The surface covered by this nanobody was mostly helical, a patch of leucines and alanines interspersed with charged side chains. It belonged to an iron chaperone from Demequina, of which the sequence here may be a single domain.

Target sequence: MTAAEIDAYLAALDDPHRTTLTQLRELLAELLPDADQGLSYAVPVFKRDGLRVAGFSAAARHVSYLPHSGTLLASMNPALLDGYGWSKGALRLPTDAPPPRALIAELVAARLDEIGA

Starting nanobody: EVQLVESGGGLVQPGGSLTLSCAASGFTFDLYAMAWYRQAPGKKRELVAGITPLGRTKYMDSVKGRFTISRDNAKNSVYLQMNSLRAEDTAVYYCAAYRYSALRFREEPLYWGQGTLVTVSS

Structure prediction before any mutation:
Amino acid sequence: MTAAEIDAYLAALDDPHRTTLTQLRELLAELLPDADQGLSYAVPVFKRDGLRVAGFSAAARHVSYLPHSGTLLASMNPALLDGYGWSKGALRLPTDAPPPRALIAELVAARLDEIGA
Amino acid sequence: EVQLVESGGGLVQPGGSLTLSCAASGFTFDLYAMAWYRQAPGKKRELVAGITPLGRTKYMDSVKGRFTISRDNAKNSVYLQMNSLRAEDTAVYYCAAYRYSALRFREEPLYWGQGTLVTVSS
């Protein structure tokens, strides 16, 4: 899998989804400069040492951050997720604001801790 | 060029208070976990307190309830409020920054400041 696959995924989106997910992709690249990027099961993913660390996808009315952990969002202080829809596998992000930088950074850090990286 | 510049150290009596400040530049401060370390003469440098980008904190046991770490991302600054100071708090205090993933402050910090001396003496 390659970063060019994510380039193509983003290029196929319309705004505002393309802008929002491009900002998220850039943030993830900053947080995970050594990660492999590409598509897994047709969605963008960042991997480290062969393990999924972070991903994202476009939906009709929002975008999703994918933590690749069934426990991280549920175990987070609920006040930190206030205002966001979420499930065990996805955090819903609006398309009218930049991705929340500190929240994404802590979710990435929590996943890296979970996998022992 | 990354810089971490500490200030606020000095001489203080036991039971007194000091506020340490650390001004950061040259990196995306809001994404970094930040910490204060200290090193007393003849001792290893030790973690005093840490703070994550979302404001979660960690303290060494001997300073809990007396010291408070805080950050101001708009000013690229981290602070250590030190109250009820004791002679054993005498040390050079260092500001440190971790690569983004330091939730538990187990990794070696990426950047270090030059240090500020705190002396607690009657």

Every structure and effect described here came from comparing computed models, and none was measured. Residues are numbered sequentially along each chain, not by an antibody scheme.

In the starting model, the binder's CDR1 loop lay against target Leu27, Glu30, Leu31 and Arg101. CDR2 gathered around target Glu106, while CDR3 reached from target Glu30 across to Ala109 and Asp113. Each round made two mutations in the best design so far, called the template, and was judged against it.

Round 1 combined D30S and L54N. Binder Asp30 in CDR1 had formed a salt bridge with target Arg101, while Leu54 in CDR2 had nestled against target Leu80, Ala102, Leu103 and Glu106, with a backbone hydrogen bond to the last. The pair was predicted to destabilize the complex greatly, and no reliable binding mode emerged. Serine gives up a complementary charge and asparagine brings a polar amide to a largely nonpolar patch, so either could have been responsible.

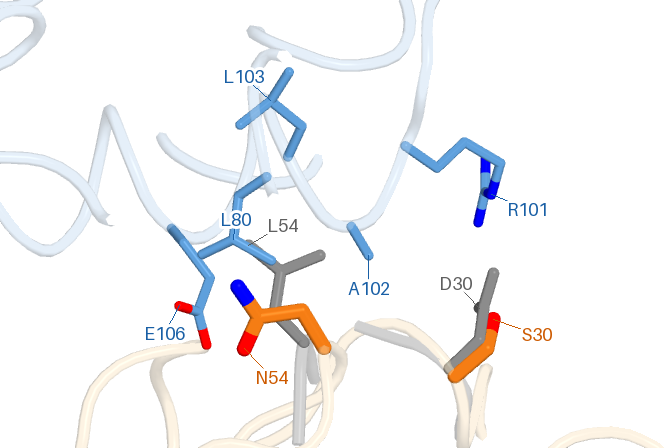
D30S and L54N, overlaid on the template's pose near target Leu80, Arg101, Leu103 and Glu106, with old side chains gray, new ones orange and target residues blue. Only one of the repeated predictions is pictured each time, with dashes for its possible hydrogen bonds; the text follows the consensus of the predictions, so the two can differ.

In round 2, L31D replaced the binder leucine that rested on target Leu27, Glu30, Leu31 and Arg101, and E107I replaced a CDR3 glutamate that only grazed target Ala117. Strong destabilization was predicted, with the nanobody's position left uncertain. Aspartate seemed the likelier cause, since it would put a negative charge among leucines and next to a glutamate.

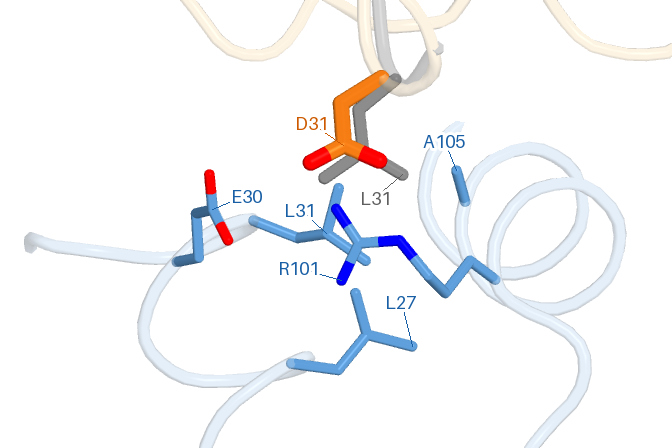
L31D, overlaid on the template's pose beside target Leu27, Glu30, Leu31 and Arg101.

Round 3 paired T52S in CDR2 with Y98E in CDR3. Binder Thr52 had hydrogen-bonded to target Glu106, whereas Tyr98 had no lasting contact with the target. These mutations were predicted to destabilize the complex severely, and the binder could not be placed with confidence. The earlier contacts did not explain this, as serine retains a hydroxyl, although the tyrosine may have supported the loop from within.

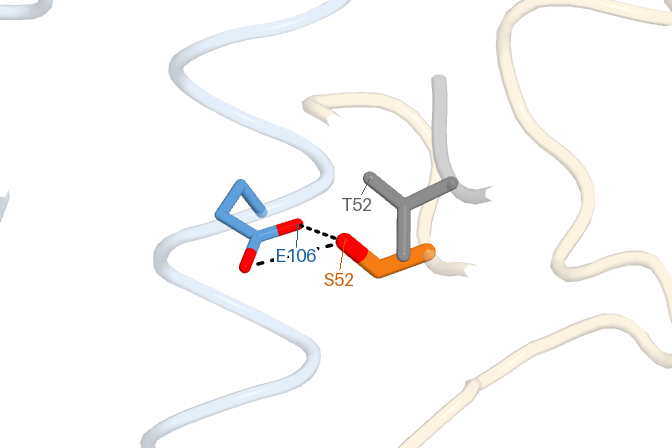
T52S beside target Glu106.

Both mutations of round 4, P53A and G55K, fell in CDR2. Binder Pro53 had leaned on target Ala102 and Glu106, and Gly55 had no regular partner. Together they were predicted to stabilize the complex, and the variant became the template. Ala53 still touched target Ala102 and made a backbone hydrogen bond to Glu106, while Lys55 formed no steady contact. Binder Tyr100 traded its packing against target Leu31 for Leu112 and a hydrogen bond to Arg48. Binder Ser101 gained a hydrogen bond to target Glu106, and binder Leu103 left target Ala109. The backbone NH that alanine has and proline lacks may have helped, but neither mutation was tested alone.

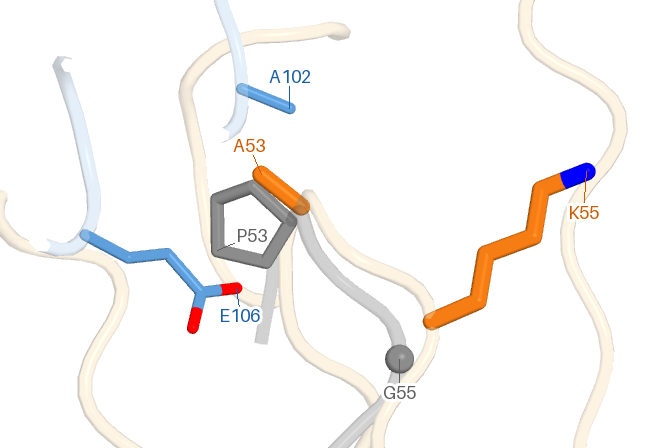
P53A and G55K, shown with target Ala102 and Glu106.

Round 5 introduced T52M and Y100V. In the new template, binder Thr52 both touched and hydrogen-bonded to target Glu106, and Tyr100 lay on target Ala109 and Leu112 while bonding to Arg48. The prediction was a heavily destabilized complex with no dependable geometry. Valine probably could not match the tyrosine's reach, and methionine may have crowded CDR2.

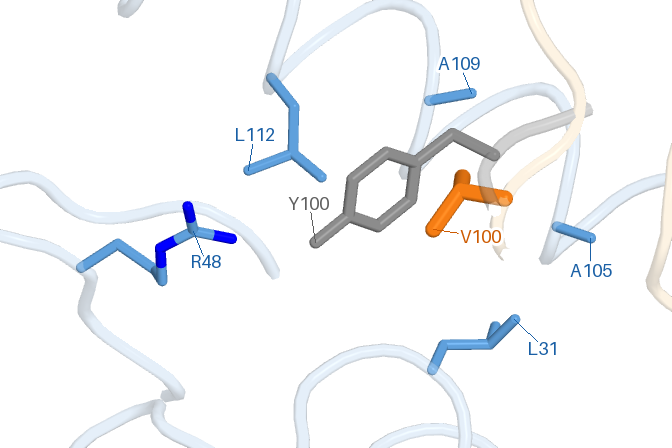
Y100V among target Leu31, Arg48, Ala109 and Leu112.

The same tyrosine was changed in round 6 by Y100K, alongside E107D at the binder's glancing contact with target Ala117. This combination was also predicted to be strongly destabilizing, and it yielded no trustworthy pose. A plausible reason was that lysine removed the aromatic surface and brought a positive charge toward target Arg48.

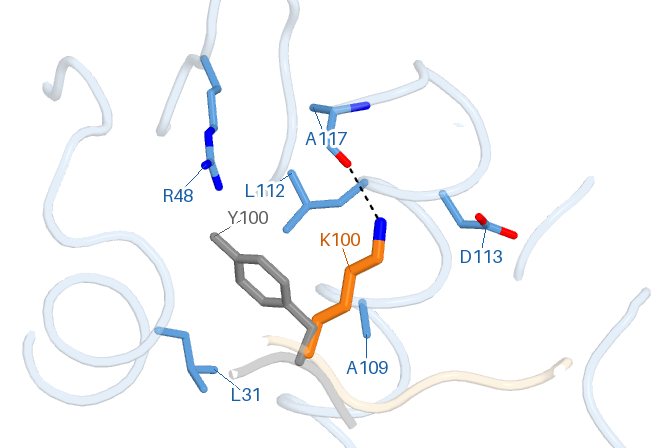
Y100K with target Leu31, Arg48, Ala109, Leu112 and Asp113.

Round 7 tried A53V and S101R. Binder Ala53 had touched target Ala102, and both its backbone and binder Ser101 had hydrogen-bonded to target Glu106. The complex was predicted to be far less stable, and its arrangement was unresolved. Both mutations enlarged small residues close to the target helix, which suggested a shortage of room.

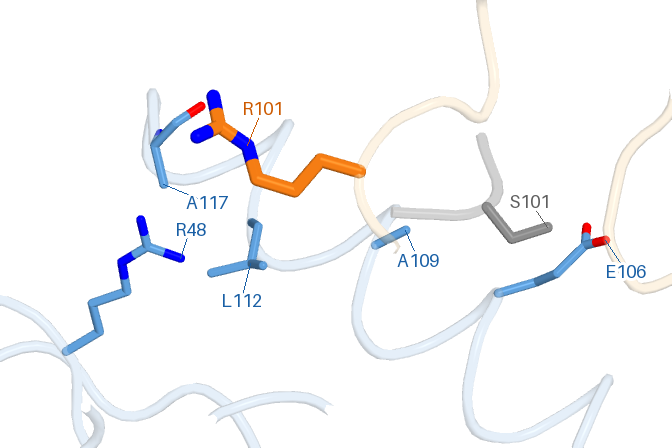
S101R, overlaid on the template's pose near target Arg48, Glu106, Ala109 and Leu112.

In round 8, T52S and A53I altered adjacent binder residues that each hydrogen-bonded to target Glu106, the alanine also meeting Ala102. They were predicted to destabilize the complex sharply. No credible pose was available to inspect, but the branched isoleucine may have been too bulky. A cost from Ser52, also present in round 3, could not be excluded.

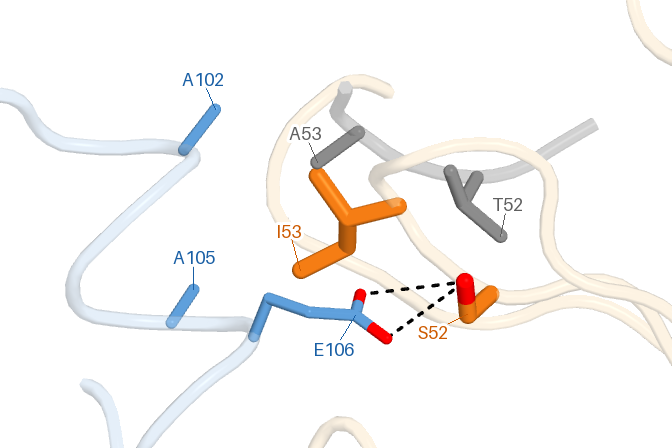
T52S and A53I facing target Ala102, Ala105 and Glu106.

Round 9 brought together L31Y and A102L. Binder Leu31 had sat among target Leu27, Glu30, Leu31 and Arg101, and binder Ala102 in CDR3 had just brushed target Ala109. A large loss of stability was predicted, without a well-defined placement. Tyrosine may have overfilled a site suited to leucine, though the added bulk in CDR3 could also have interfered.

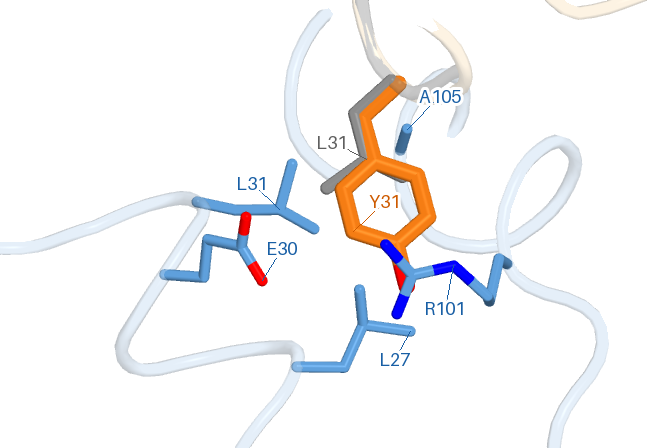
L31Y, overlaid on the template's pose against target Leu27, Glu30, Leu31 and Arg101.

Round 10 combined T28S with A53P, a return to proline. Binder Thr28 in CDR1 had touched and hydrogen-bonded to target Glu30, while Ala53 had contacted target Ala102 and bonded through its backbone to Glu106. The pair was predicted to stabilize the complex and was carried forward, together with Lys55. Ser28 kept the hydrogen bond without the packing, Pro53 rested on target Ala102 and Glu106, and binder Ser101 lost its bond to Glu106. The contacts gave no clear reason for the gain. Because both directions of the proline and alanine exchange had now accompanied improvements, the partner mutations or the context may have mattered more.

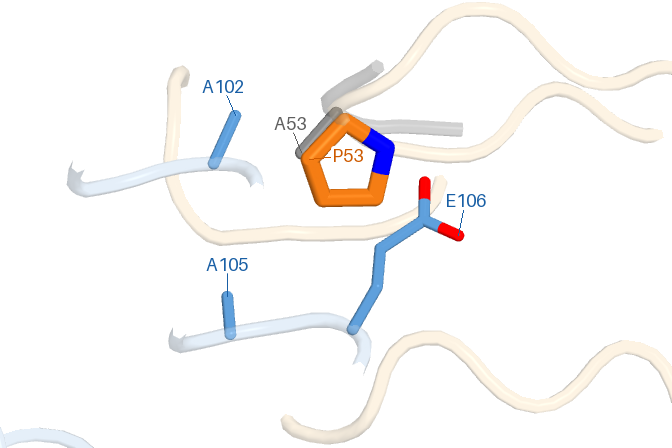
A53P next to target Ala102, Ala105 and Glu106.

In round 11, S28M removed the binder hydroxyl that bonded to target Glu30, and L31D again replaced the leucine lying on target Leu27, Glu30, Leu31 and Arg101. The mutations were predicted to destabilize the complex greatly, leaving no convincing binding mode. As in round 2, the cost of burying a carboxylate offered an explanation, perhaps compounded by the lost hydrogen bond.

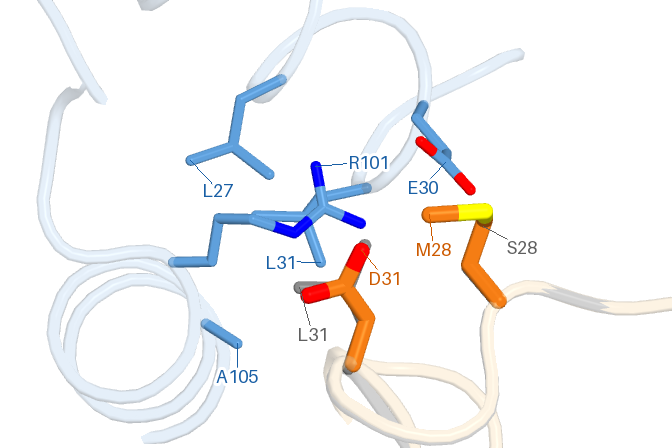
S28M and L31D, overlaid on the template's pose by target Leu27, Glu30, Leu31 and Arg101.

Round 12 tested D30P and P53A, changing the binder's salt bridge to target Arg101 and its proline contact with target Ala102 and Glu106. Predicted stability fell steeply, and the pose became uncertain. Since Ala53 had been accommodated in an earlier template, suspicion fell on Pro30, which removes the charge and restricts the CDR1 backbone.

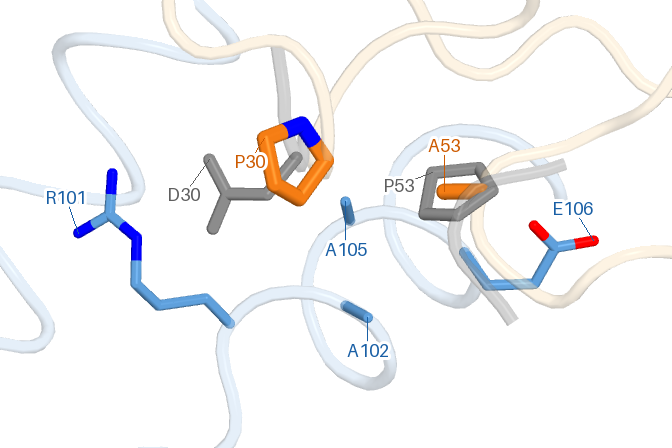
D30P and P53A with target Arg101, Ala102 and Glu106.

Charged residues were the subject of round 13, with D30E and R104V. Binder Asp30 had paired with target Arg101, and Arg104 in CDR3 had lain against target Asp113 in a salt bridge. The variant was predicted to destabilize the complex severely and could not be positioned reliably. Valine cannot make an ion pair, and glutamate, although still negative, may have been too long for the original geometry.

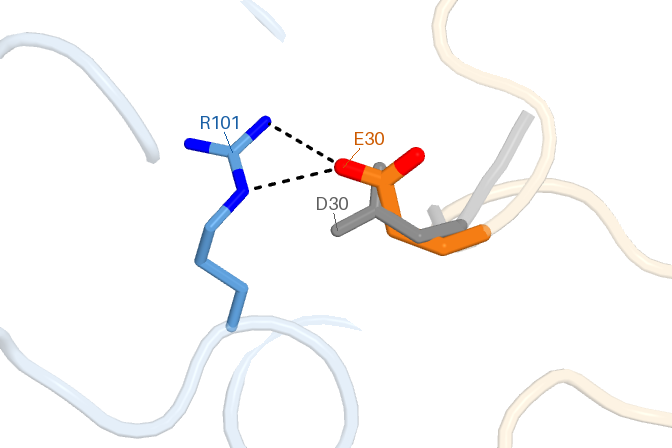
D30E beside target Arg101.

Round 14 joined L31Y to Y100F. Binder Leu31 still occupied its site by target Leu27 and Leu31, and Tyr100 touched target Leu112 and hydrogen-bonded to Arg48. Here too the predicted destabilization was large, with no settled pose. Phenylalanine lacks the hydroxyl for that bond, but Tyr31 had also featured in round 9, so crowding in CDR1 may have been enough.

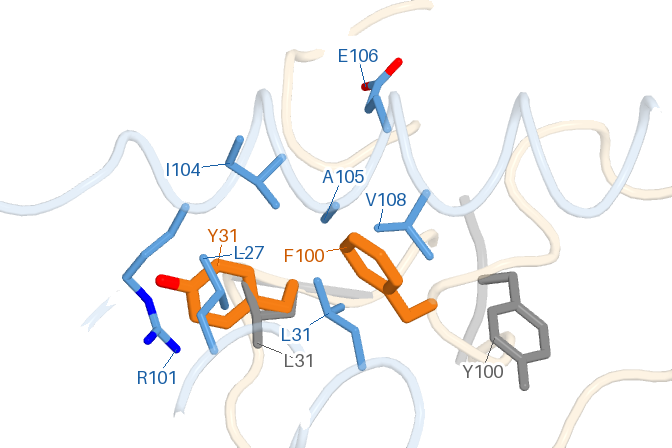
L31Y and Y100F, overlaid on the template's pose near target Leu27, Leu31, Arg101 and Val108.

Round 15 made Y32A in CDR1 and T52G in CDR2. Binder Tyr32 had no persistent target contact, while Thr52 had hydrogen-bonded to target Glu106. The pair was predicted to stabilize the complex greatly, and this variant became the template. Neither new residue steadily touched the target, but the pose shifted. Binder Tyr100 came to rest on target Glu30, and Ser101 bonded to the backbone of target Leu31. Target Glu106 lost its packing with Pro53 and its bond to the Leu54 backbone, Tyr100 left target Leu112, and binder Arg99 approached the like charge of target Arg48. Trimming the side chains may have let the loops seat differently, although these mixed contact changes did not explain the size of the gain, and neither mutation could be credited alone.

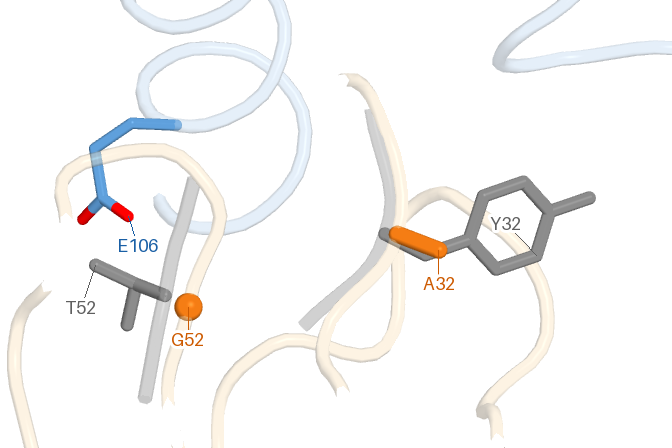
Y32A and T52G, shown with target Glu106.

In round 16, P53L changed the binder proline touching target Ala102, and R56Q changed the CDR2 arginine that formed a salt bridge with target Glu106. A much less stable complex was predicted. Leu53 still met Ala102, but Gln56 offered Glu106 only a hydrogen bond. Binder Ser101 switched from the backbone of target Leu31 to Glu106, while binder Tyr100 and Leu103 lost their contacts with target Glu30 and Ala109, respectively. Weaker charge pairing, displacement by the larger leucine, or both could have accounted for the loss.

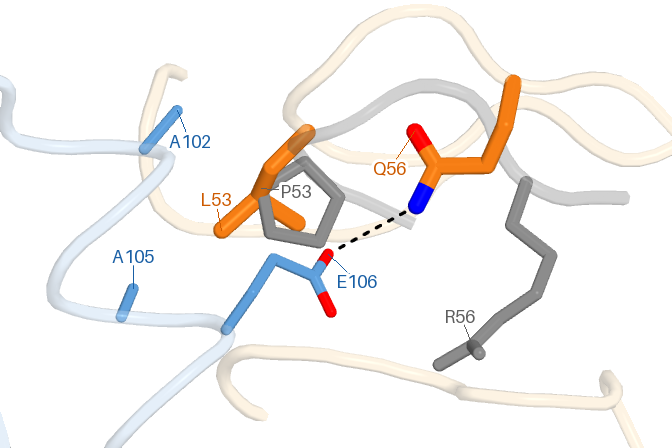
P53L and R56Q opposite target Ala102, Ala105 and Glu106.

Round 17 placed aromatic rings in CDR3 through S101F and L103F. Binder Ser101 had bonded to the backbone of target Leu31, and binder Leu103 had rested on target Ala109. The mutations were predicted to destabilize the complex strongly, and no reliable arrangement was found. Phenylalanine cannot replace the serine's hydroxyl, and the rings probably needed more space than this surface allowed.

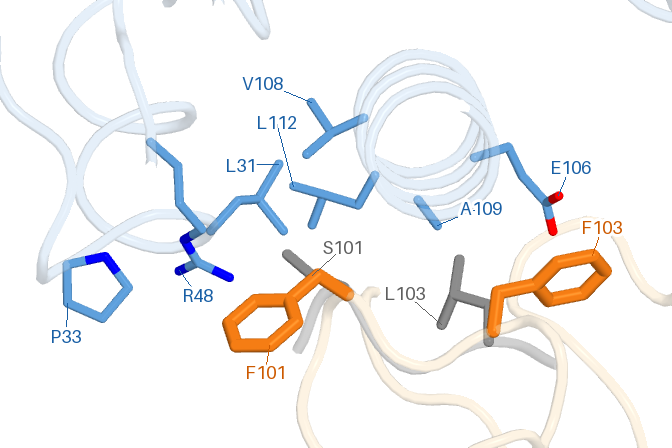
S101F and L103F near target Leu31, Arg48, Glu106, Ala109 and Leu112.

The best design overall was the template from round 15, which differed from the start by T28S, Y32A, T52G and G55K. Its interface was modelled with confidence, and its complex was predicted to be far more stable than the starting one.

Final nanobody: EVQLVESGGGLVQPGGSLTLSCAASGFSFDLAAMAWYRQAPGKKRELVAGIGPLKRTKYMDSVKGRFTISRDNAKNSVYLQMNSLRAEDTAVYYCAAYRYSALRFREEPLYWGQGTLVTVSS

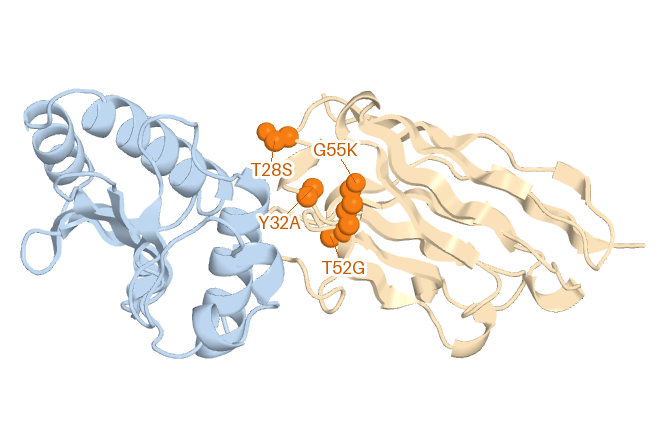
The whole final complex, with the target pale blue, the binder pale orange and side chains that differ from the start as orange spheres.

For this target, the predictions favored aliphatic packing flanked by complementary charges. Binder Leu31 covered the patch at target Leu27 and Leu31, and binder Leu54 covered target Leu80, Ala102 and Leu103. Around them, binder Asp30 paired with target Arg101, Arg56 and Arg104 with target Glu106, and binder Arg106 with target Asp113. Small hydroxyl side chains suited binder positions 28 and 101, bonding to target Glu30 and the Leu31 backbone. Binder Tyr100 lay over those same target residues, and binder Leu103 met target Ala109.

The models also favored compact residues nearby: proline or alanine at binder position 53, and Ala32 together with Gly52. They disfavored variants with aspartate or tyrosine at binder position 31, a polar residue at 54, extra bulk at 53 or 101 to 103, or replacements for Asp30, Arg56, Tyr100 or Arg104. Because the mutations always came in pairs, each of these single-position preferences remained an inference.